User: The target is CarH, an HTH-type transcriptional repressor from Desulfovibrionaceae, possibly just one domain of it. The binder is a nanobody, numbered sequentially rather than by an antibody scheme.

Target sequence: MTDAPRSKTWKIGQIAELVGLKPFVLRYWETEFPQLAPIRTPKGQRVYTEEHLRLIRIIQRCMHEEGMTLEGTRRRLAEGERRDALKTMVERELLSIRSLLDPEDAP

Starting nanobody: EVQLVESGGGLVQPGRSLTLSCAASGFTVEYVRTGWYRQAPGKQRELVAAIVFGNTEYADSVKGRFTISRDNAKNSIYLQMNSLRPEDTALYYCAAQIADGGEDAYWGQGTQVTVSS

Predicted starting complex, target first:
Amino acid sequence: MTDAPRSKTWKIGQIAELVGLKPFVLRYWETEFPQLAPIRTPKGQRVYTEEHLRLIRIIQRCMHEEGMTLEGTRRRLAEGERRDALKTMVERELLSIRSLLDPEDAP
Amino acid sequence: EVQLVESGGGLVQPGRSLTLSCAASGFTVEYVRTGWYRQAPGKQRELVAAIVFGNTEYADSVKGRFTISRDNAKNSIYLQMNSLRPEDTALYYCAAQIADGGEDAYWGQGTQVTVSS
């Protein structure tokens, strides 16, 4: 069970402790940063992923180290989303090119 | 433990000024919406001013007279109250995570401000 997927999700108390925040801070950030919307269990519990952890760290850096406004922080997160979407598109295009080079390119 | 401790209230004559202070512990004020509410006898608690990140908000009744500020190094927020009026008489509370659903609001004990001749 090396690399176990268990380390990729957290409940609100677990991720709050991991990032050094109180849970109510994360609940507040969810209202200001749509990208932090958690996955909800059938019972309504918040579940957070490694992507959420990455976003929380970005917000912390924007506030603490860079002194950004709320709007500036939102822009930084939106830029990251755009970059991630482009990366996905490029990866998909590269896989498409790779399939054209395989001997069994079927269509 | 999350705590909010207000100070600076008192009895003051109309037209004078007071500064309220709120020292926070157990969380970083910079990261959440914090602010001041007040409650006069027989009235509902109302928002006076709030601050989050670089944004401020004021009740219409205090615009131009009151200023909210935050000192991140001291983990504190302040309310500068100028040109005080008898109708500003109230118990003033420091609060965190105000106006965003209310479920996770933290409140201080309150500090009394009385404006009277």

Where do they meet?

Expert: On a mostly helical, largely hydrophobic surface. The nanobody's CDR1 covers target F24, V25, Y28, W29 and M63, CDR2 reaches target T69 and L70, and CDR3 lies against target F24 and R27. All structures and outcomes here are computed, not measured.

User: Would swapping the parent sequence for the V32M variant improve our nanobody?

Expert: No, it's predicted to be a lateral change. In CDR1, methionine rests on target F24, V25 and Y28 just as valine does. Binder V2 also reaches target F24, without evident benefit, so valine stays.

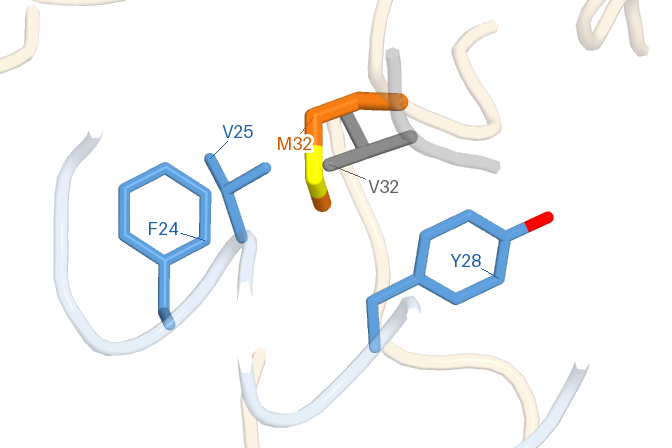
V32M beside target F24, V25 and Y28, with the old side chain gray, the new one orange and target residues blue. Here and below, any dashes link polar atoms that lie close in one sampled model; the text goes by what most predictions agree on, which may be fewer bonds.

User: Suppose Q97L were present. Would this be a poorer binder?

Expert: No, it's modelled as about equally good. The CDR3 glutamine only grazes target F24 and Y28, while leucine packs against both rings. That extra packing apparently isn't enough, and the parent sequence stands.

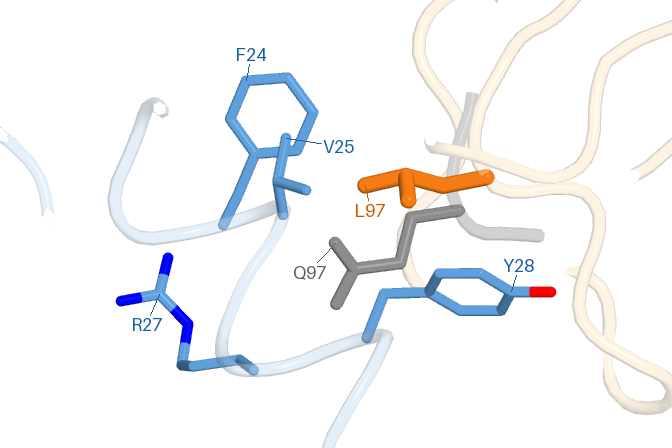
Q97L with target F24, V25, R27 and Y28.

User: Claim: the Y106T variant and the parent sequence bind about equally. True or false?

Expert: False; the variant is predicted to bind worse. The CDR3 tyrosine lies against target F24, and with threonine the nanobody cannot be placed reliably. A small polar side chain probably covers that ring poorly. Tyrosine stays.

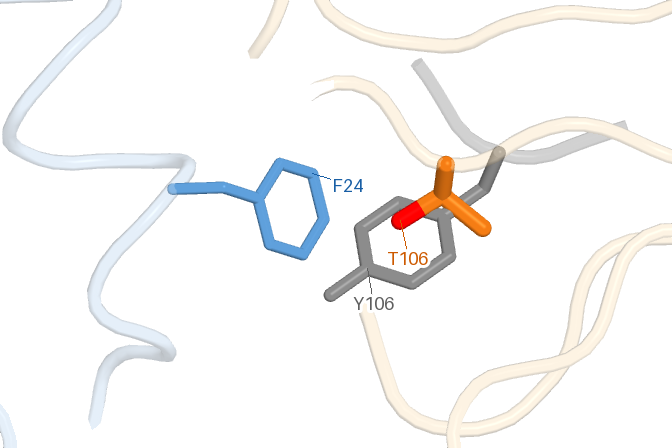
Y106T next to target F24.

User: Does E30M disrupt association with the target?

Expert: No, predicted association is promoted. In CDR1, glutamate touches target M63, whereas methionine reaches H64 as well. Binder Y31 also picks up target H64, and binder F53 picks up target M68. An uncharged, flexible chain likely suits this greasy patch better than a carboxylate. E30M joins the parent sequence.

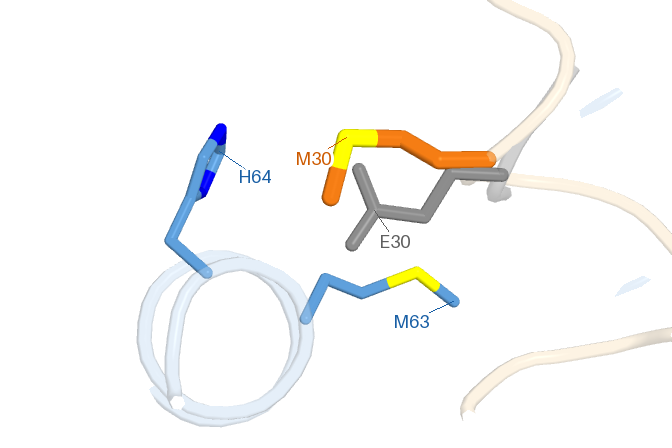
E30M with target M63 and H64.

User: Up, down or flat: how does R33I affect binding?

Expert: Sharply down, in the prediction. The CDR1 arginine leans on target Y28, and the isoleucine variant has no dependable pose. A short, branched side chain may be unable to replace arginine's long, cationic one against an aromatic ring. Arginine is kept.

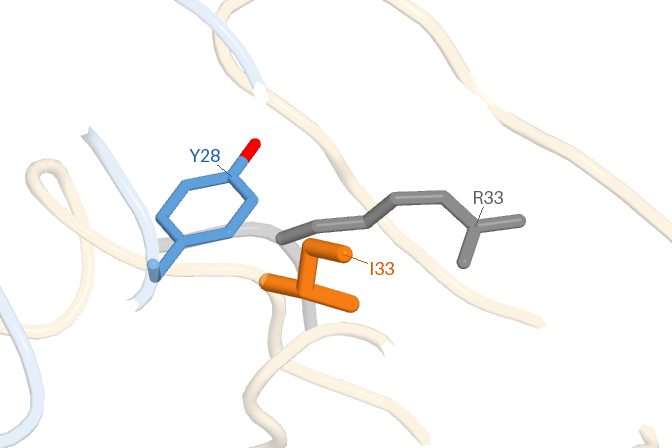
R33I beside target Y28.

User: Gain, loss or no change from Y31R with N55Q?

Expert: A large predicted loss, so neither is kept. Binder Y31 in CDR1 nestles among target L21, W29, M63 and H64, with a backbone hydrogen bond to W29. Binder N55 in CDR2 hydrogen-bonds to the backbone of target L70. The variant's placement is uncertain. Putting a charge in a hydrophobic spot could be responsible, as could lengthening the amide, but the effects can't be separated.

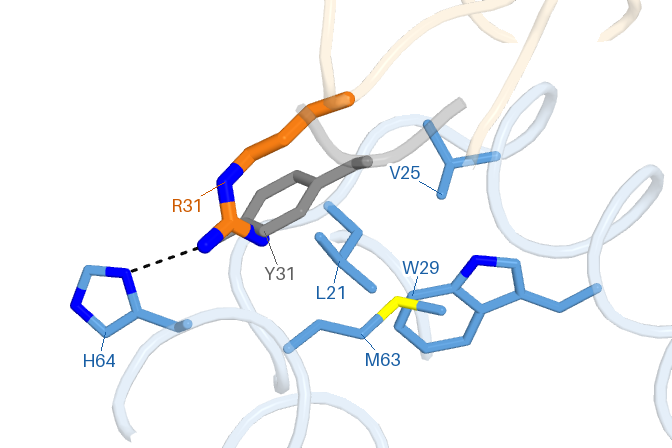
Y31R among target L21, V25, W29, M63 and H64.

User: Would trading the parent sequence for the V32W variant be an improvement?

Expert: No, a major computed setback. Valine fits against target V25 and Y28, while tryptophan yields no trustworthy complex. Since methionine is tolerated here, the rigid bulk of the indole is the likely problem. Valine remains.

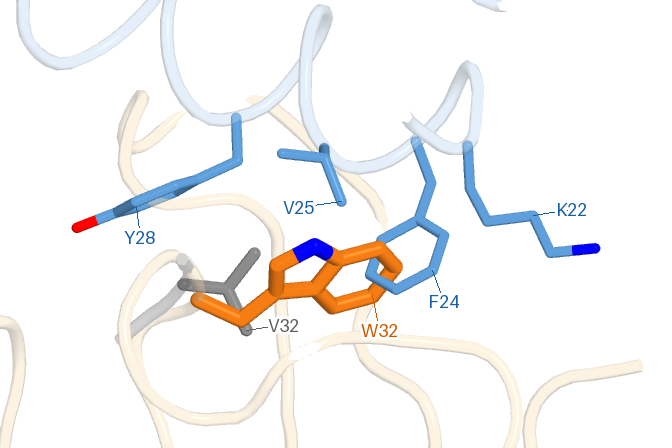
V32W laid onto the parent's pose, near target K22, F24, V25 and Y28.

User: Suppose F53M were present. Would binding be poorer?

Expert: No, it's predicted to be far better. This CDR2 residue keeps its contacts with target C62, M63, M68, T69 and L70 but gives up target F33 and T73, while binder Y31 gains a hydrogen bond to target H64. Flexible methionine may let the surfaces settle together better than a rigid ring does, despite touching less. F53M is carried forward.

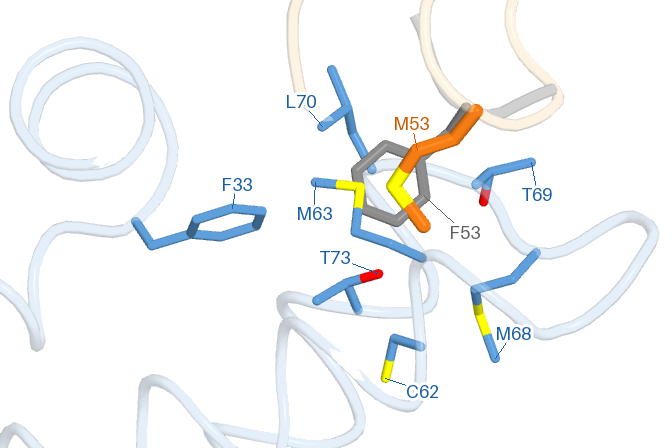
F53M with target F33, C62, M63, M68, T69, L70 and T73.

User: Claim: adding D100N and G102E leaves binding about the same. True or false?

Expert: True, as modelled. Neither CDR3 position has a steady contact in the parent sequence. The new asparagine brushes target T31 and E32, the glutamate stays unengaged, and binder I98 meets target F24. These changes seem peripheral, and neither mutation is adopted.

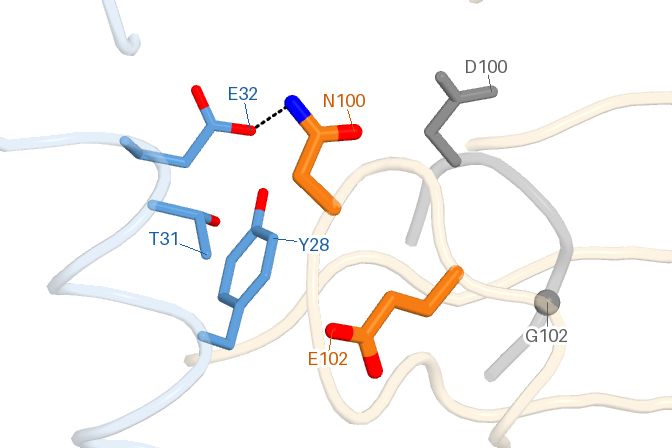
D100N and G102E, with the old binder laid onto the new pose, near target Y28, T31 and E32.

User: Does V32G together with M53F disrupt association?

Expert: Yes, predicted association is badly disrupted, and both are dropped. Valine normally sits on target V25 and Y28, and methionine on the patch around target M63 and L70; the variant has no reliable pose. Restoring phenylalanine undoes an earlier gain. However, the earlier F53 designs do have a defined pose, so glycine probably adds damage by removing packing or loosening CDR1.

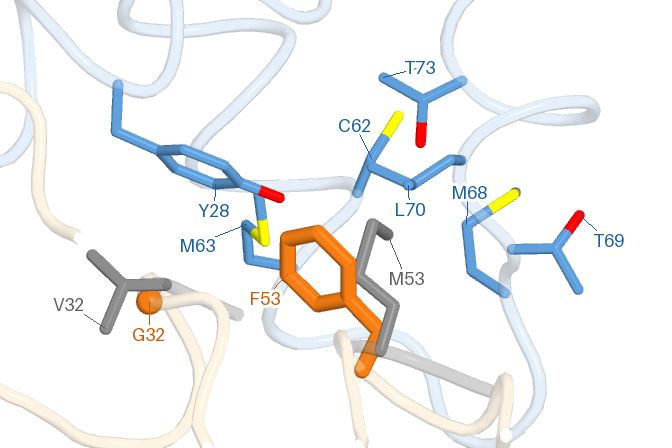
V32G and M53F laid onto the parent's pose, with target Y28, C62, M63, M68, T69, L70 and T73.

User: Up, down or flat for E103A?

Expert: Flat, by prediction. Neither glutamate nor alanine at this CDR3 position holds a contact with the target, so the charge seems dispensable. The parent sequence is unchanged.

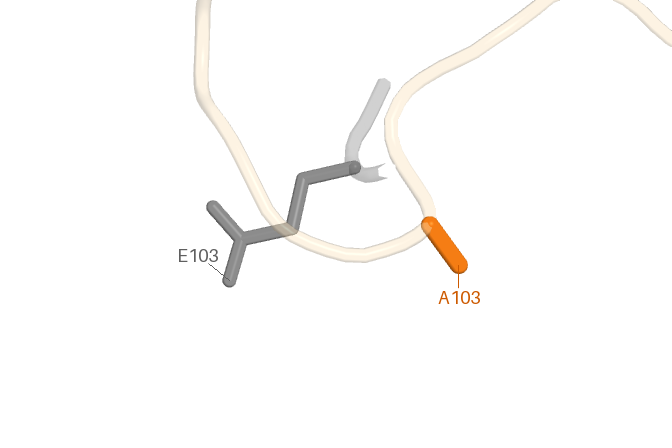
E103A, with no target residue close enough to draw.

User: Gain, loss or no change from A105E?

Expert: No change is expected. This CDR3 position also lacks a lasting contact before or after, so the added carboxylate presumably finds no partner. Alanine stays.

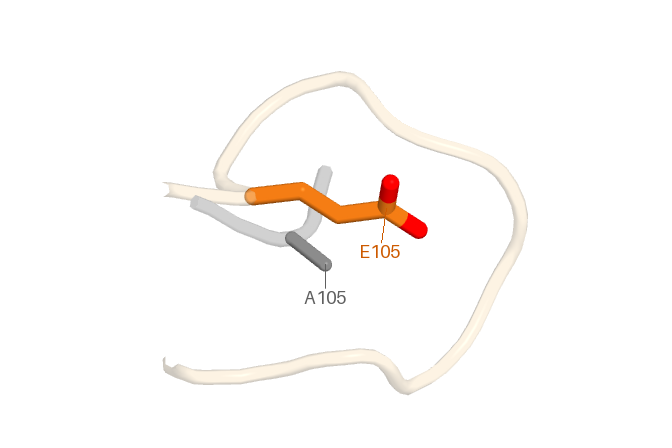
A105E, with no target residue near enough to show.

User: Would a variant with Y31I and Q97M improve on the parent sequence?

Expert: No, it's a large predicted setback. Isoleucine keeps target W29 and M63 and the backbone hydrogen bond, and adds target V25. It loses target L21 and H64, including the hydrogen bond to that histidine. Methionine at 97 packs against target F24 and Y28, where glutamine only skims Y28. Leucine makes similar contacts harmlessly, so losing tyrosine is the likelier cause, though it isn't isolated. Neither is kept.

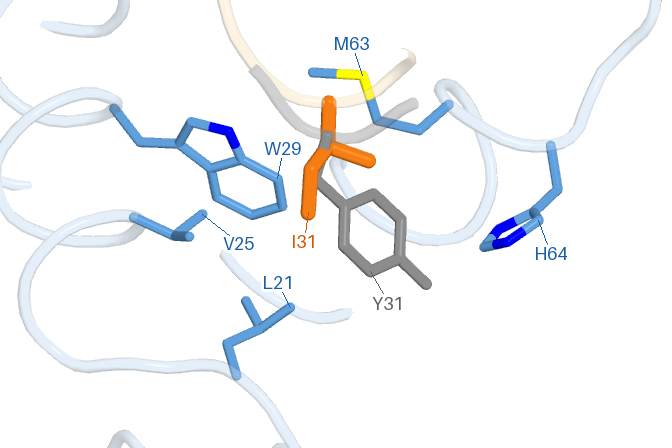
Y31I among target L21, V25, W29, M63 and H64.

User: Suppose Q97P and E103A were both present. Would the binder be poorer?

Expert: No, it's modelled as a better one. Proline turns a glancing contact with target Y28 into packing against both F24 and Y28, while position 103 stays unengaged. E103A alone is neutral, which points to proline. Because leucine reaches the same rings without benefit, proline's compact shape or its restraint of CDR3 may be what counts. Both mutations enter the parent sequence.

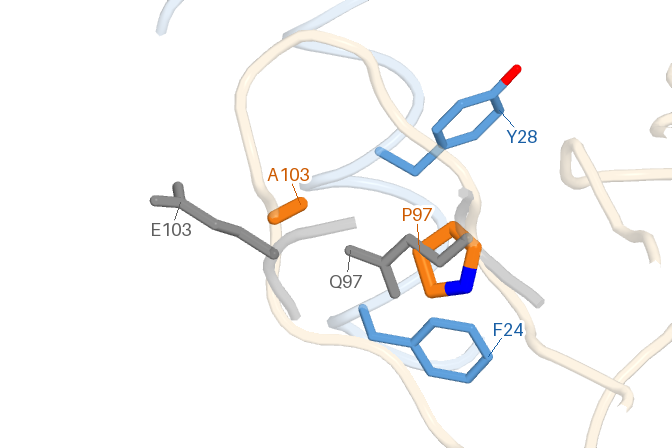
Q97P and E103A, with target F24 and Y28.

User: Claim: the R33P variant binds about as well as the parent sequence. True or false?

Expert: False; its predicted binding is worse. Proline still touches target Y28, and binder V2 and V32 gain target K22 and F24, respectively. But binder M53 loses target C62, and binder P97 loses target Y28. Proline may shift the loops, and like isoleucine it lacks arginine's reach and charge. Arginine stays.

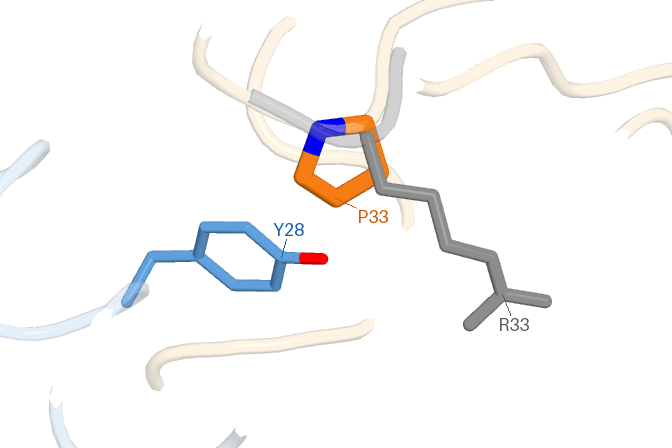
R33P beside target Y28.

User: Does Y106L disrupt association?

Expert: No, computed association is essentially unaffected. Leucine lies against target F24 as tyrosine does. Given the loss with threonine, this position seems to need hydrophobic bulk, though not necessarily a ring. The parent sequence keeps tyrosine.

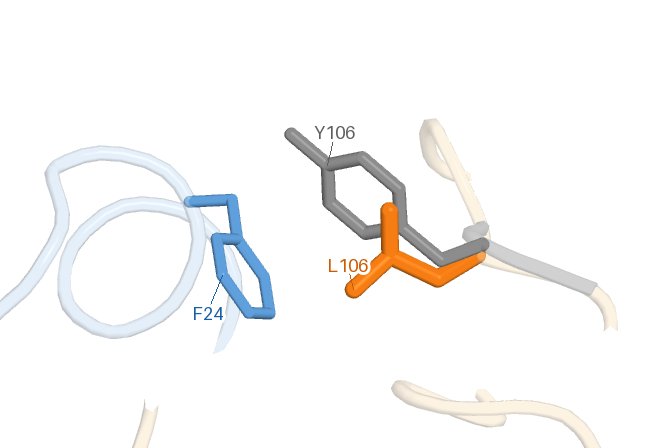
Y106L next to target F24.

User: Which design is best overall?

Expert: The one carrying E30M, F53M, Q97P and E103A. It is predicted to bind far better than the starting nanobody, with a confidently modelled interface.

Final sequence: EVQLVESGGGLVQPGRSLTLSCAASGFTVMYVRTGWYRQAPGKQRELVAAIVMGNTEYADSVKGRFTISRDNAKNSIYLQMNSLRPEDTALYYCAAPIADGGADAYWGQGTQVTVSS

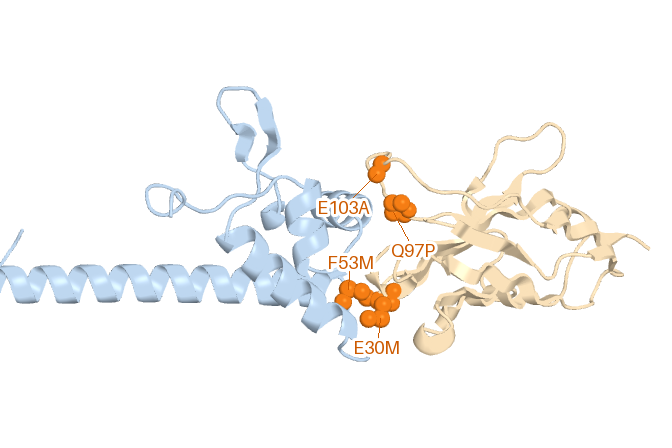
The final complex, with the target pale blue, the binder pale orange and side chains that differ from the start as orange spheres.

User: What does this target want from a binder?

Expert: The predictions favor well-fitted hydrophobic contacts on two patches. Around target M63, H64 and L70, they favor flexible methionines at binder positions 30 and 53, plus tyrosine at 31, which both packs and hydrogen-bonds. In the best design, binder G54 and N55 also hydrogen-bond to the backbone of target M68 and L70, respectively.

Around target F24, V25 and Y28, they favor a moderately sized hydrophobic residue at binder position 32, arginine at 33, proline at 97, and tyrosine or leucine at 106.

They argue against tryptophan at 32, isoleucine or proline at 33 and threonine at 106, and probably against glycine at 32 or replacing Y31. The charge changes tried at binder positions 100, 102, 103 and 105, which make little contact, offer no predicted benefit by themselves.